The starting design is a 94-residue minibinder modelled against the FAD-binding FR-type domain of flavohemoprotein from Oceanobacillus iheyensis. All structures and changes in binding described here are computed predictions, not laboratory measurements.

Target sequence: TGFRDFKVIKKVKESKEITSFYLKPDDNLPITTFIPGQYITIKAQIESEAYVHLRQYSLSTAPGKDYYRISVKREASNQPIGVVSNYLHTSVEVGSVLPISAPAGDFILD

Starting design: LNFGSGLVIFRIRLSKVPDPDRVRREVARLVERAREDPAFGAASPQEAHDPLGRPVMNVMLLRPEAPGADEARARRDHRRAVLRVLRELLRILR

Predicted complex (target, then binder):
Amino acid sequence: TGFRDFKVIKKVKESKEITSFYLKPDDNLPITTFIPGQYITIKAQIESEAYVHLRQYSLSTAPGKDYYRISVKREASNQPIGVVSNYLHTSVEVGSVLPISAPAGDFILD
Amino acid sequence: LNFGSGLVIFRIRLSKVPDPDRVRREVARLVERAREDPAFGAASPQEAHDPLGRPVMNVMLLRPEAPGADEARARRDHRRAVLRVLRELLRILR
């Protein structure tokens, strides 16, 4: 697959609702460069959930860094969109490892 | 469609559909069925926004991990299931 393990190297609360996560590859190999506005996909296997969850987040740093940064708004936990954001906010800390895929080809349906 | 990475993402521009709430409901049901299909290792909907702030619905369909000779079967089954989901999405969008 296109998923690589990334370690959270920094977790910064930006506001009441938004926390930023700084992510470096766990294999210490370089990250793929990206275009601003591109997304990464997190594969979240959460113990309380019957299914693996996939969630995309926009990259919030300029290209040329040796890490990715995402800025995650915490959503209501009683909604499907909120499952991963609440997991990231409450259970993911510095040192946690997350499987992450760089953007694959997207298909727009009109 | 590129199946090589094992992750396929369909994006629906909700601003372009006449009944976005119906589309949201139908996509949710479709993804629930997909989560039970062994052709997928994971399936998730996600509402997001494009760079212009307009709402989009992502449908993400991941191939299960499979070793050795099972990999070819997993790739074939995933491709077929993704195409079935695409046909259903196109019906939803009419």
């Amino acid at each position: 697959t296109g998923f690589r393990d990334f370690k959270v190297i920094k977790k910064v609360k930006e506001s009441k609702e938004i926390t930023s996560f700084y992510l470096k590859p766990d294999d210490n190999l370089p990250i793929t460069t990206f275009i601003p506005g591109q997304y990464i996909t997190i594969k979240a296997q959460i113990e309380s959930e019957a299914y693996v969850h996939l969630r995309q987040y926009s990259l919030s740093t300029a290209p040329g860094k040796d890490y990715y940064r995402i800025s995650v708004k915490r959503e209501a936990s009683n909604q499907p969109i909120g499952v991963v954001s609440n997991y990231l906010h409450t259970s993911v800390e510095v040192g946690s490892v997350l499987p992450i895929s760089a953007p694959a080809g997207d298909f727009i349906l009109d | 469609l590129n199946f090589g990475s094992g992750l396929v993402i369909f994006r629906i521009r909700l601003s372009k559909v006449p009944d976005p709430d119906r589309v949201r409901r139908e996509v949710a049901r479709l993804v629930e069925r997909a989560r039970e299909d062994p052709a997928f290792g994971a399936a998730s909907p996600q509402e997001a926004h494009d760079p212009l702030g307009r709402p989009v619905m992502n449908v993400m369909l991941l191939r299960p991990e499979a070793p050795g000779a099972d990999e070819a079967r997993a790739r074939r089954d995933h491709r077929r299931a993704v195409l079935r989901v695409l046909r259903e999405l196109l019906r939803i969008l009419r």

The binder's first strand pairs with a target strand, through backbone hydrogen bonds from binder Ile9 and Arg11 to target Phe107 and Leu109. Leucines on its second helix also cover target Leu109. Its second strand runs along target Val52 to Gln56, and its third lays side chains against target Phe3, Leu54 and Gln56. Each candidate is made from and compared with the template, the best design so far, which at first is this one.

The first candidate combines I9D and Q46M, and is predicted to bind far more weakly. In the template, binder Ile9 in the first strand and Gln46 in the second both lie against target Gln56, and Gln46 also hydrogen bonds to its backbone. The candidate cannot be placed reliably, so its contacts are unknown. Burying a charge beside the paired strands could be costly, as could losing the glutamine's hydrogen bond.

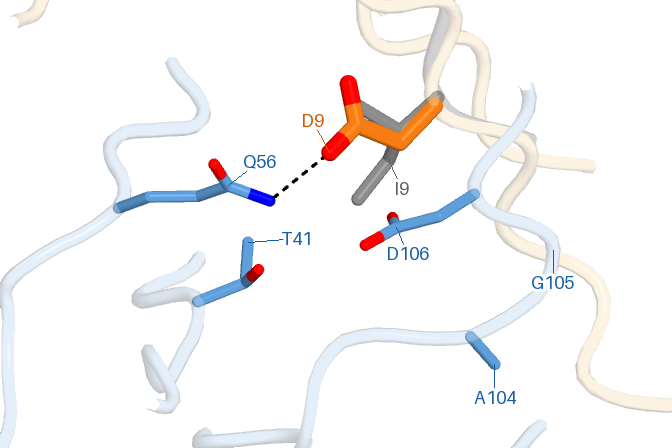
I9D near target Thr41, Gln56 and Asp106, with the old side chain in gray, the new one in orange and target residues in blue. The close-ups each come from a single predicted structure, whose polar contacts are dashed; some don't hold up in repeat predictions, and the text doesn't count them.

With R11H and R35V, the predicted effect is negative. Binder Arg11 forms a salt bridge with target Asp106, hydrogen bonds to Gln56 and leans on Tyr39. Histidine keeps the strand pairing and hydrogen bonds to Asp106, but loses the salt bridge and reaches neither Gln56 nor Tyr39. In the binder's first helix, Val35 touches target Tyr51 as the arginine does, so position 11 is the likelier cause.

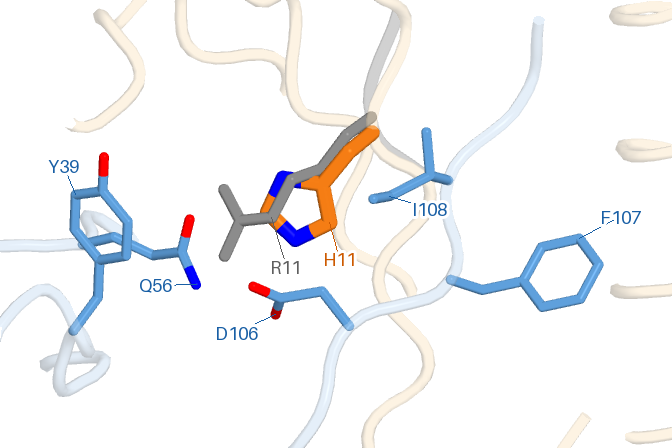
R11H among target Tyr39, Gln56, Asp106, Phe107 and Ile108.

The candidate carrying I9T and L62E comes out ahead in the prediction. Binder Thr9 keeps isoleucine's branched shape and hydrogen bonds to target Gln56, although the backbone bond to target Phe107 is not seen in this model. On the third strand, binder Glu62 retains the contact with target Phe3 and exchanges the one with Leu54 for a salt bridge to Lys43. Both mutations give a polar target side chain a partner, and either could account for the gain. This becomes the template.

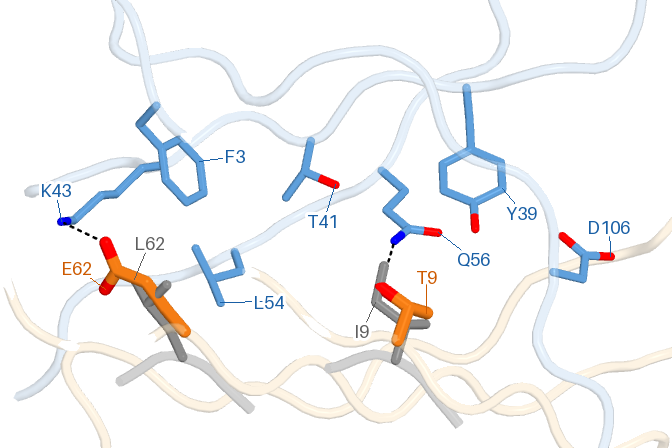
I9T and L62E with target Phe3, Thr41, Lys43, Leu54 and Gln56.

L7F with R11F gives a much poorer predicted binder. In the template's first strand, Leu7 fits against target Phe3 and Thr41, while Arg11 bonds to target Gln56 and Asp106. No dependable arrangement emerges for the candidate. Phenylalanine cannot replace arginine's polar bonds, and a ring at position 7 may also be too bulky.

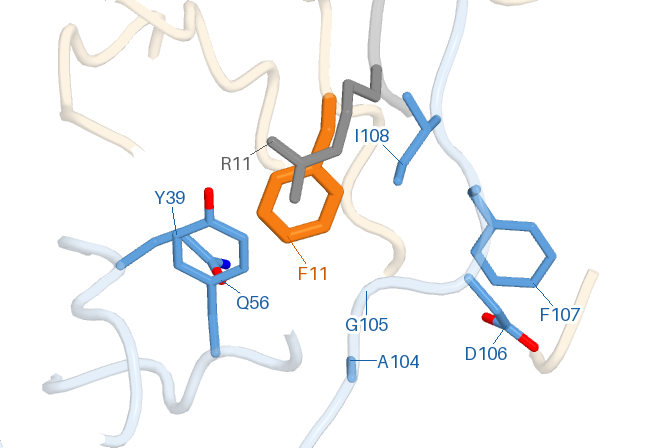
R11F near target Tyr39, Gln56 and Ala104 to Ile108.

Together, T9V and S44D are predicted to destabilize the complex greatly. Binder Val9 touches target Gln56 and pairs with the Phe107 backbone, but lacks the hydroxyl that bonds to Gln56. On the second strand, binder Asp44 preserves serine's hydrogen bond to the backbone of target Leu54 and adds a salt bridge to Arg55. Elsewhere, binder Pro45 gains a backbone hydrogen bond to target Arg55, and binder Leu7 loses target Phe3. The added contacts apparently fail to offset those losses, or the cost of partly burying an aspartate.

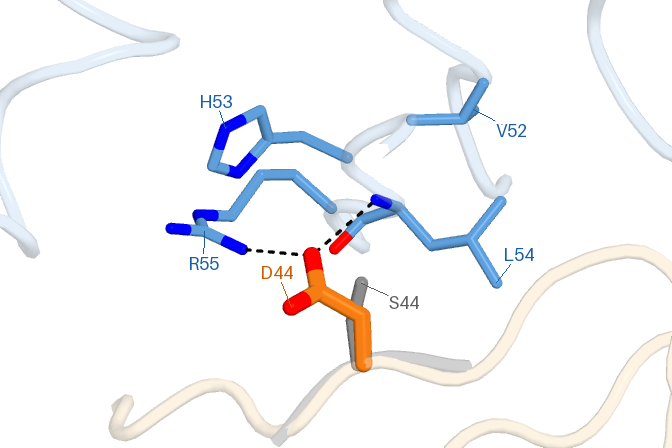
S44D beside target Val52, His53, Leu54 and Arg55.

Pairing S44D with L89E puts the candidate behind in the prediction. Binder Asp44 again bridges to target Arg55, and a hydrogen bond from binder Glu36 to target Tyr51 disappears. In the second helix, binder Glu89 still meets target Leu109, but brings a charge to a hydrophobic contact. Neither S44D candidate isolates the aspartate, though in both its salt bridge is insufficient to deliver a gain.

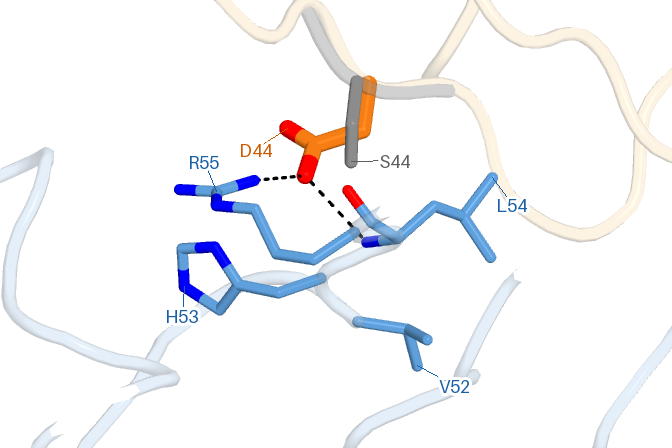
S44D along the target stretch from Val52 to Arg55.

A candidate with L1I and L89I is predicted to bind more weakly. Binder Ile1, in the N-terminal loop, still touches target Phe107, and binder Ile89 still touches target Leu109, so the contacts do not explain the result. Isoleucine branches closer to the backbone than leucine and may fit less well, particularly in a helix.

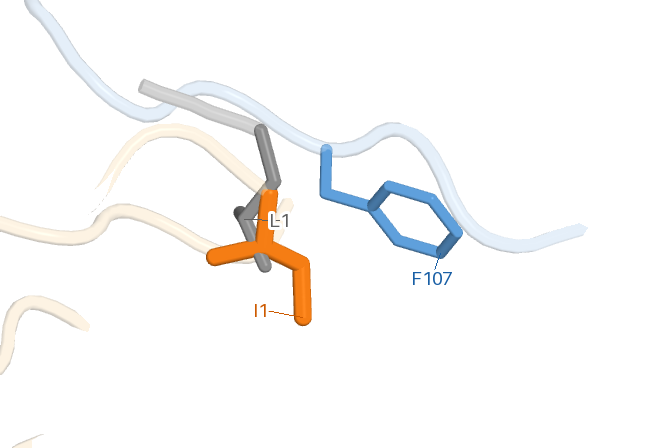
L1I next to target Phe107.

For T9N and E62W, the predicted effect is strongly negative. They replace the binder's hydrogen bond partner for target Gln56 at position 9 and its salt bridge partner for target Lys43, and the resulting complex is too uncertain to inspect. Asparagine is polar but shaped differently from threonine, while tryptophan is large and uncharged. Either difference could matter.

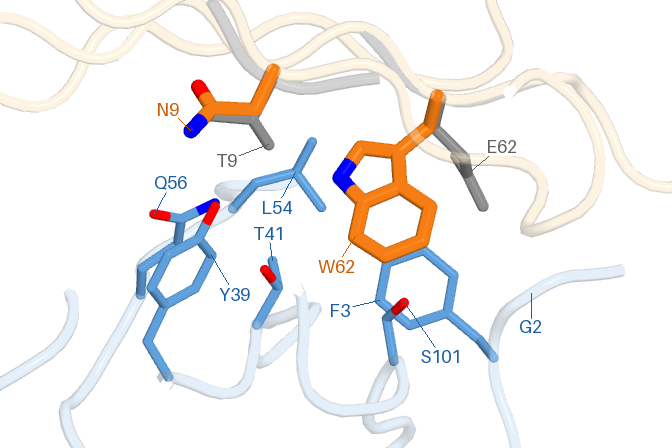
E62W and T9N laid onto the template's pose, near target Phe3, Tyr39, Thr41, Leu54 and Gln56.

S44T plus E62M comes out far behind in the prediction. In the template, binder Ser44 hydrogen bonds to the backbone of target Leu54, and binder Glu62 pairs with target Lys43. The candidate has no trustworthy placement. Threonine keeps a hydroxyl, but its extra methyl may crowd the target strand, and methionine offers the lysine no opposite charge.

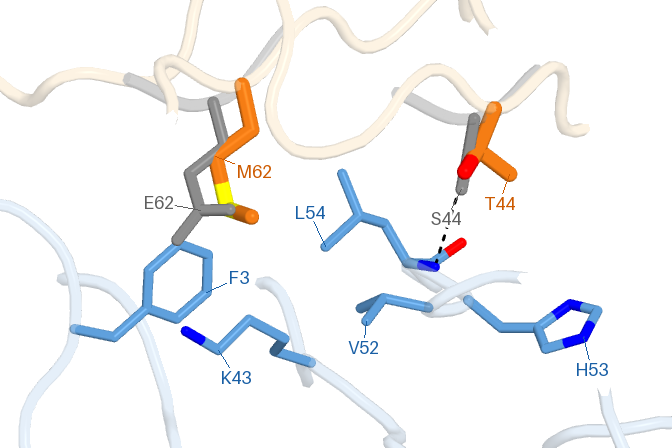
E62M and S44T with target Phe3, Lys43 and Val52 to Leu54.

Introducing R11L and A43Y is predicted to weaken binding severely. Leucine cannot reproduce the side-chain bonds from binder Arg11 to target Gln56 and Asp106. Binder Ala43, on the second strand, only grazes target Leu54, and there may be little room for a tyrosine. The prediction does not settle on a docked position, so both explanations are tentative.

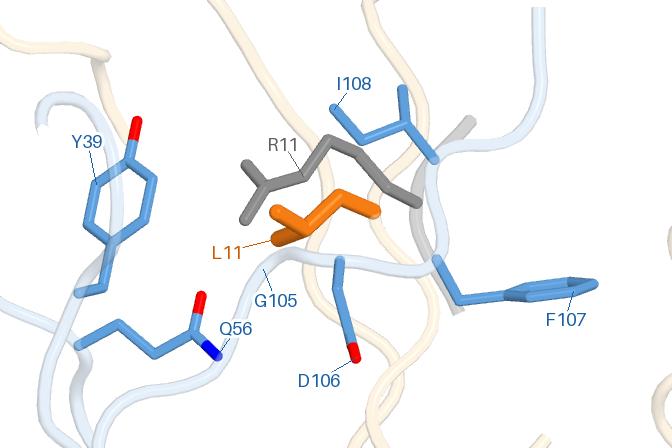
R11L near target Tyr39, Gln56 and Gly105 to Ile108.

Introducing P45D and A48M yields a better predicted binder. Neither of these second-strand positions has a consistent target contact in the template. Binder Asp45 now makes a backbone hydrogen bond with target Arg55, and binder Met48 lies across target Tyr39 and Gln56, although the bond from binder Glu36 to target Tyr51 is lost. Replacing proline may let the strand adopt a more regular shape, and methionine probably covers surface beyond alanine's reach. Their contributions cannot be separated here, and both join I9T and L62E in the template.

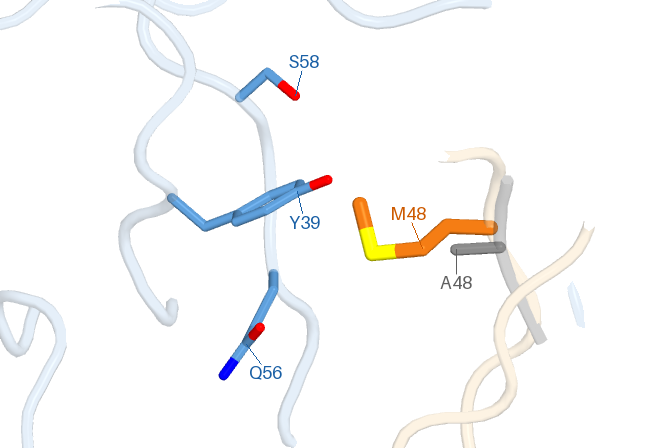
A48M beside target Tyr39, Gln56 and Ser58.

The combination of D45N and E65L is predicted to destabilize the complex. Binder Asn45 loses the hydrogen bond with target Arg55, while binder Leu65, in a loop, touches target Thr1 as the glutamate does. Binder Arg11 also loses its bond to target Gln56, and binder Met48 parts from target Tyr39. This suggests that aspartate offers more than the absence of proline, perhaps an attraction to Arg55, though E65L may share responsibility.

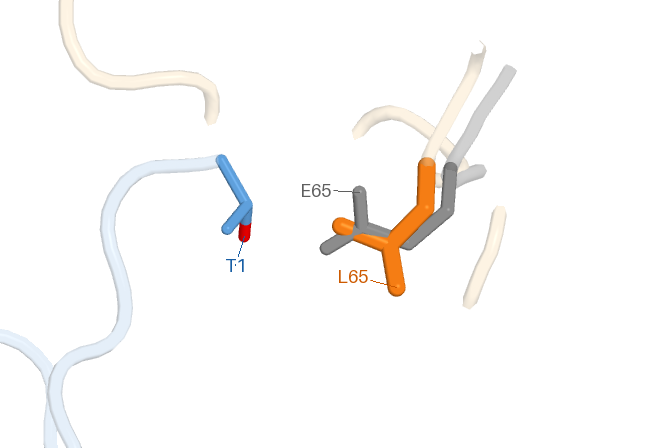
E65L next to target Thr1.

R13M and S44W have a large negative predicted effect. In the first strand, binder Met13 gives up arginine's salt bridge to target Asp110 and only brushes Ile108 and Leu109. Binder Trp44 spreads over target Val52 to Leu54, hydrogen bonding to the backbone of Val52 instead of Leu54. Binder Glu36 and Glu65 gain bonds to target Tyr51 and Lys43, respectively, but binder Arg11 loses its bond to target Gln56 and binder Glu62 no longer rests against Lys43. Such scattered changes suggest a shifted interface, possibly to accommodate the large ring.

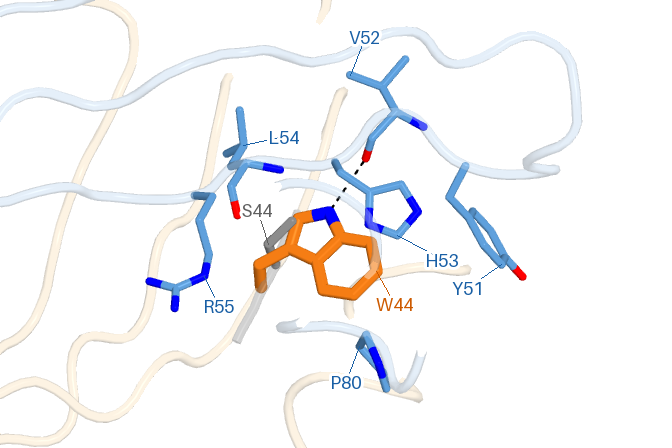
S44W with target Tyr51 to Arg55 and Pro80.

With Q46A and N58F, the design is a far poorer predicted binder. Binder Gln46 lies against target Arg55 and Gln56 and bonds to the Gln56 backbone, whereas binder Asn58, on the third strand, makes only glancing contact with Gln56. The model is too unsure to show new contacts. Alanine removes the amide that makes the hydrogen bond, as Q46M does, and phenylalanine may crowd the same area.

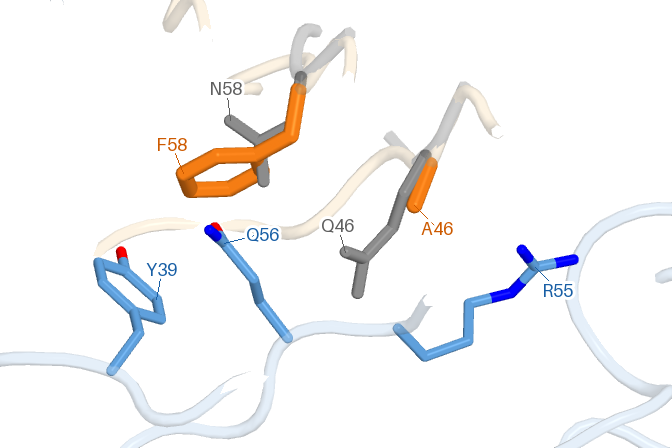
Q46A and N58F around target Tyr39, Arg55 and Gln56.

The A43G and E62W candidate is predicted to bind much more weakly. Binder Gly43, like alanine, scarcely reaches target Leu54. Binder Trp62 stays against target Phe3 and Lys43 but cannot form the salt bridge. The missing charge is a plausible cause, consistent with the other replacements of Glu62, although glycine may also loosen the second strand.

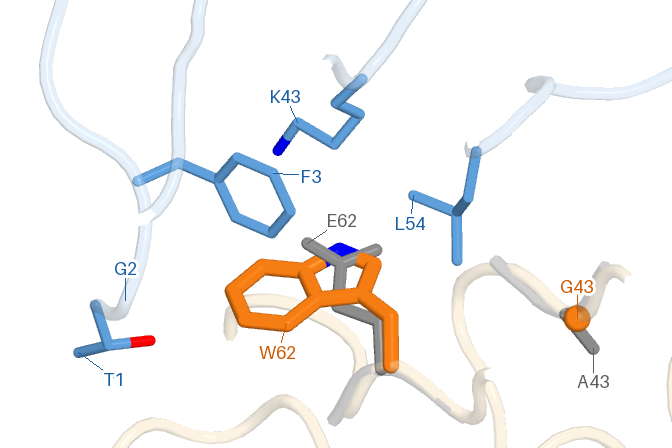
E62W and A43G near target Thr1 to Phe3, Lys43 and Leu54.

I12T together with L86F comes out behind in the prediction. Binder Ile12, in the first strand, sits against target Leu109, and the smaller, polar threonine nearly loses that contact. In the second helix, binder Phe86 keeps leucine's contact with target Leu109 and also reaches Phe107. Thinner hydrophobic cover on Leu109 may outweigh the extra contact, or the ring itself may fit poorly.

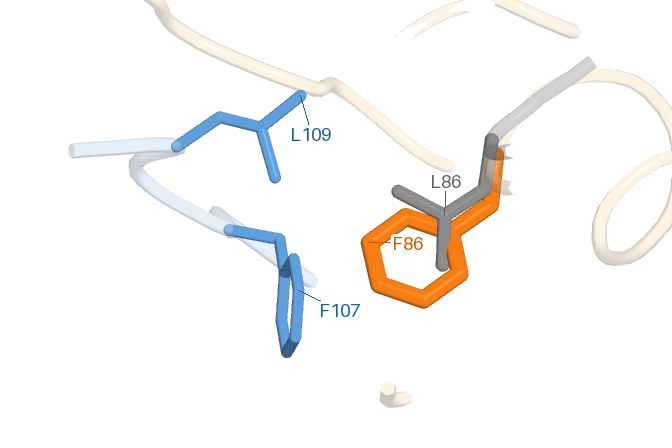
L86F beside target Phe107 and Leu109.

The predicted effect of L1H and R11L is negative. Binder His1 stays on target Phe107. Binder Leu11 keeps the strand pairing and touches target Asp106 and Ile108, but loses the salt bridge, the Gln56 hydrogen bond and the Tyr39 contact. The binder's own Phe3 and Val8 gain contacts with target Phe107, while its Glu62 stops resting against target Lys43. As with R11H, intact backbone pairing seems unable to compensate for the missing arginine.

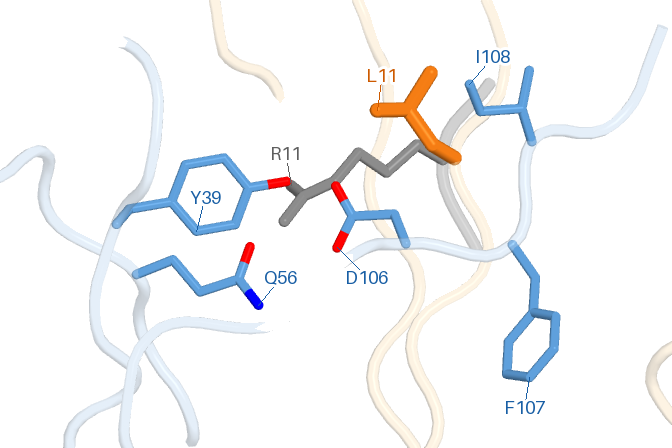
R11L among target Tyr39, Gln56, Asp106, Phe107 and Ile108.

The best design overall carries I9T, P45D, A48M and L62E. It has a confidently modelled interface and is predicted to bind far more tightly than the starting design.

Final design: LNFGSGLVTFRIRLSKVPDPDRVRREVARLVERAREDPAFGAASDQEMHDPLGRPVMNVMLERPEAPGADEARARRDHRRAVLRVLRELLRILR

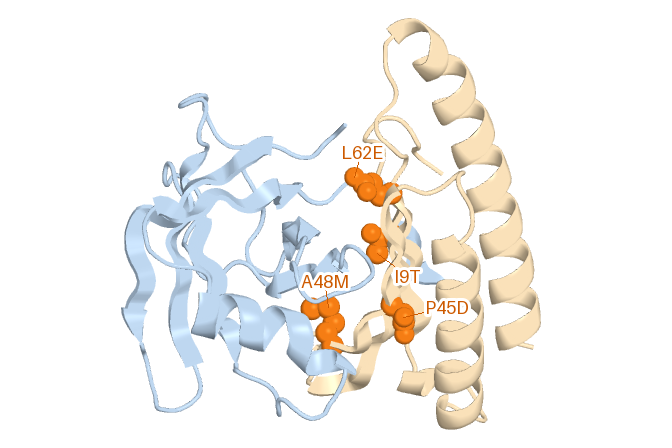
The whole final complex, with the target in pale blue, the binder in pale orange and the side chains changed by I9T, P45D, A48M and L62E as orange spheres.

Because the mutations come in pairs, preferences at single positions are inferences. The predictions favor a binder strand that pairs with the backbone of target Gly105, Phe107 and Leu109. Along it, they favor threonine at 9 to hydrogen bond with target Gln56, arginine at 11 to span target Tyr39, Gln56 and Asp106, and arginine at 13 for target Asp110. Hydrophobic side chains surround this strand pairing, with binder Leu1, Phe10, Ile12, Leu86, Leu89 and Leu93 covering target Phe107 and Leu109, and binder Leu7 meeting target Phe3 and Thr41.

On the binder's other strands, the predictions favor a small serine at 44 and a glutamine at 46 to bond with the target backbone, aspartate at 45 beside target Arg55, methionine at 48 over target Tyr39, and glutamate at 62 opposite target Lys43. They disfavor removing the charges at binder positions 11, 13, 45 and 62, enlarging Ser44, replacing Thr9 or Gln46, putting polar groups against target Leu109, and adding aromatic rings where smaller or more flexible side chains already fit.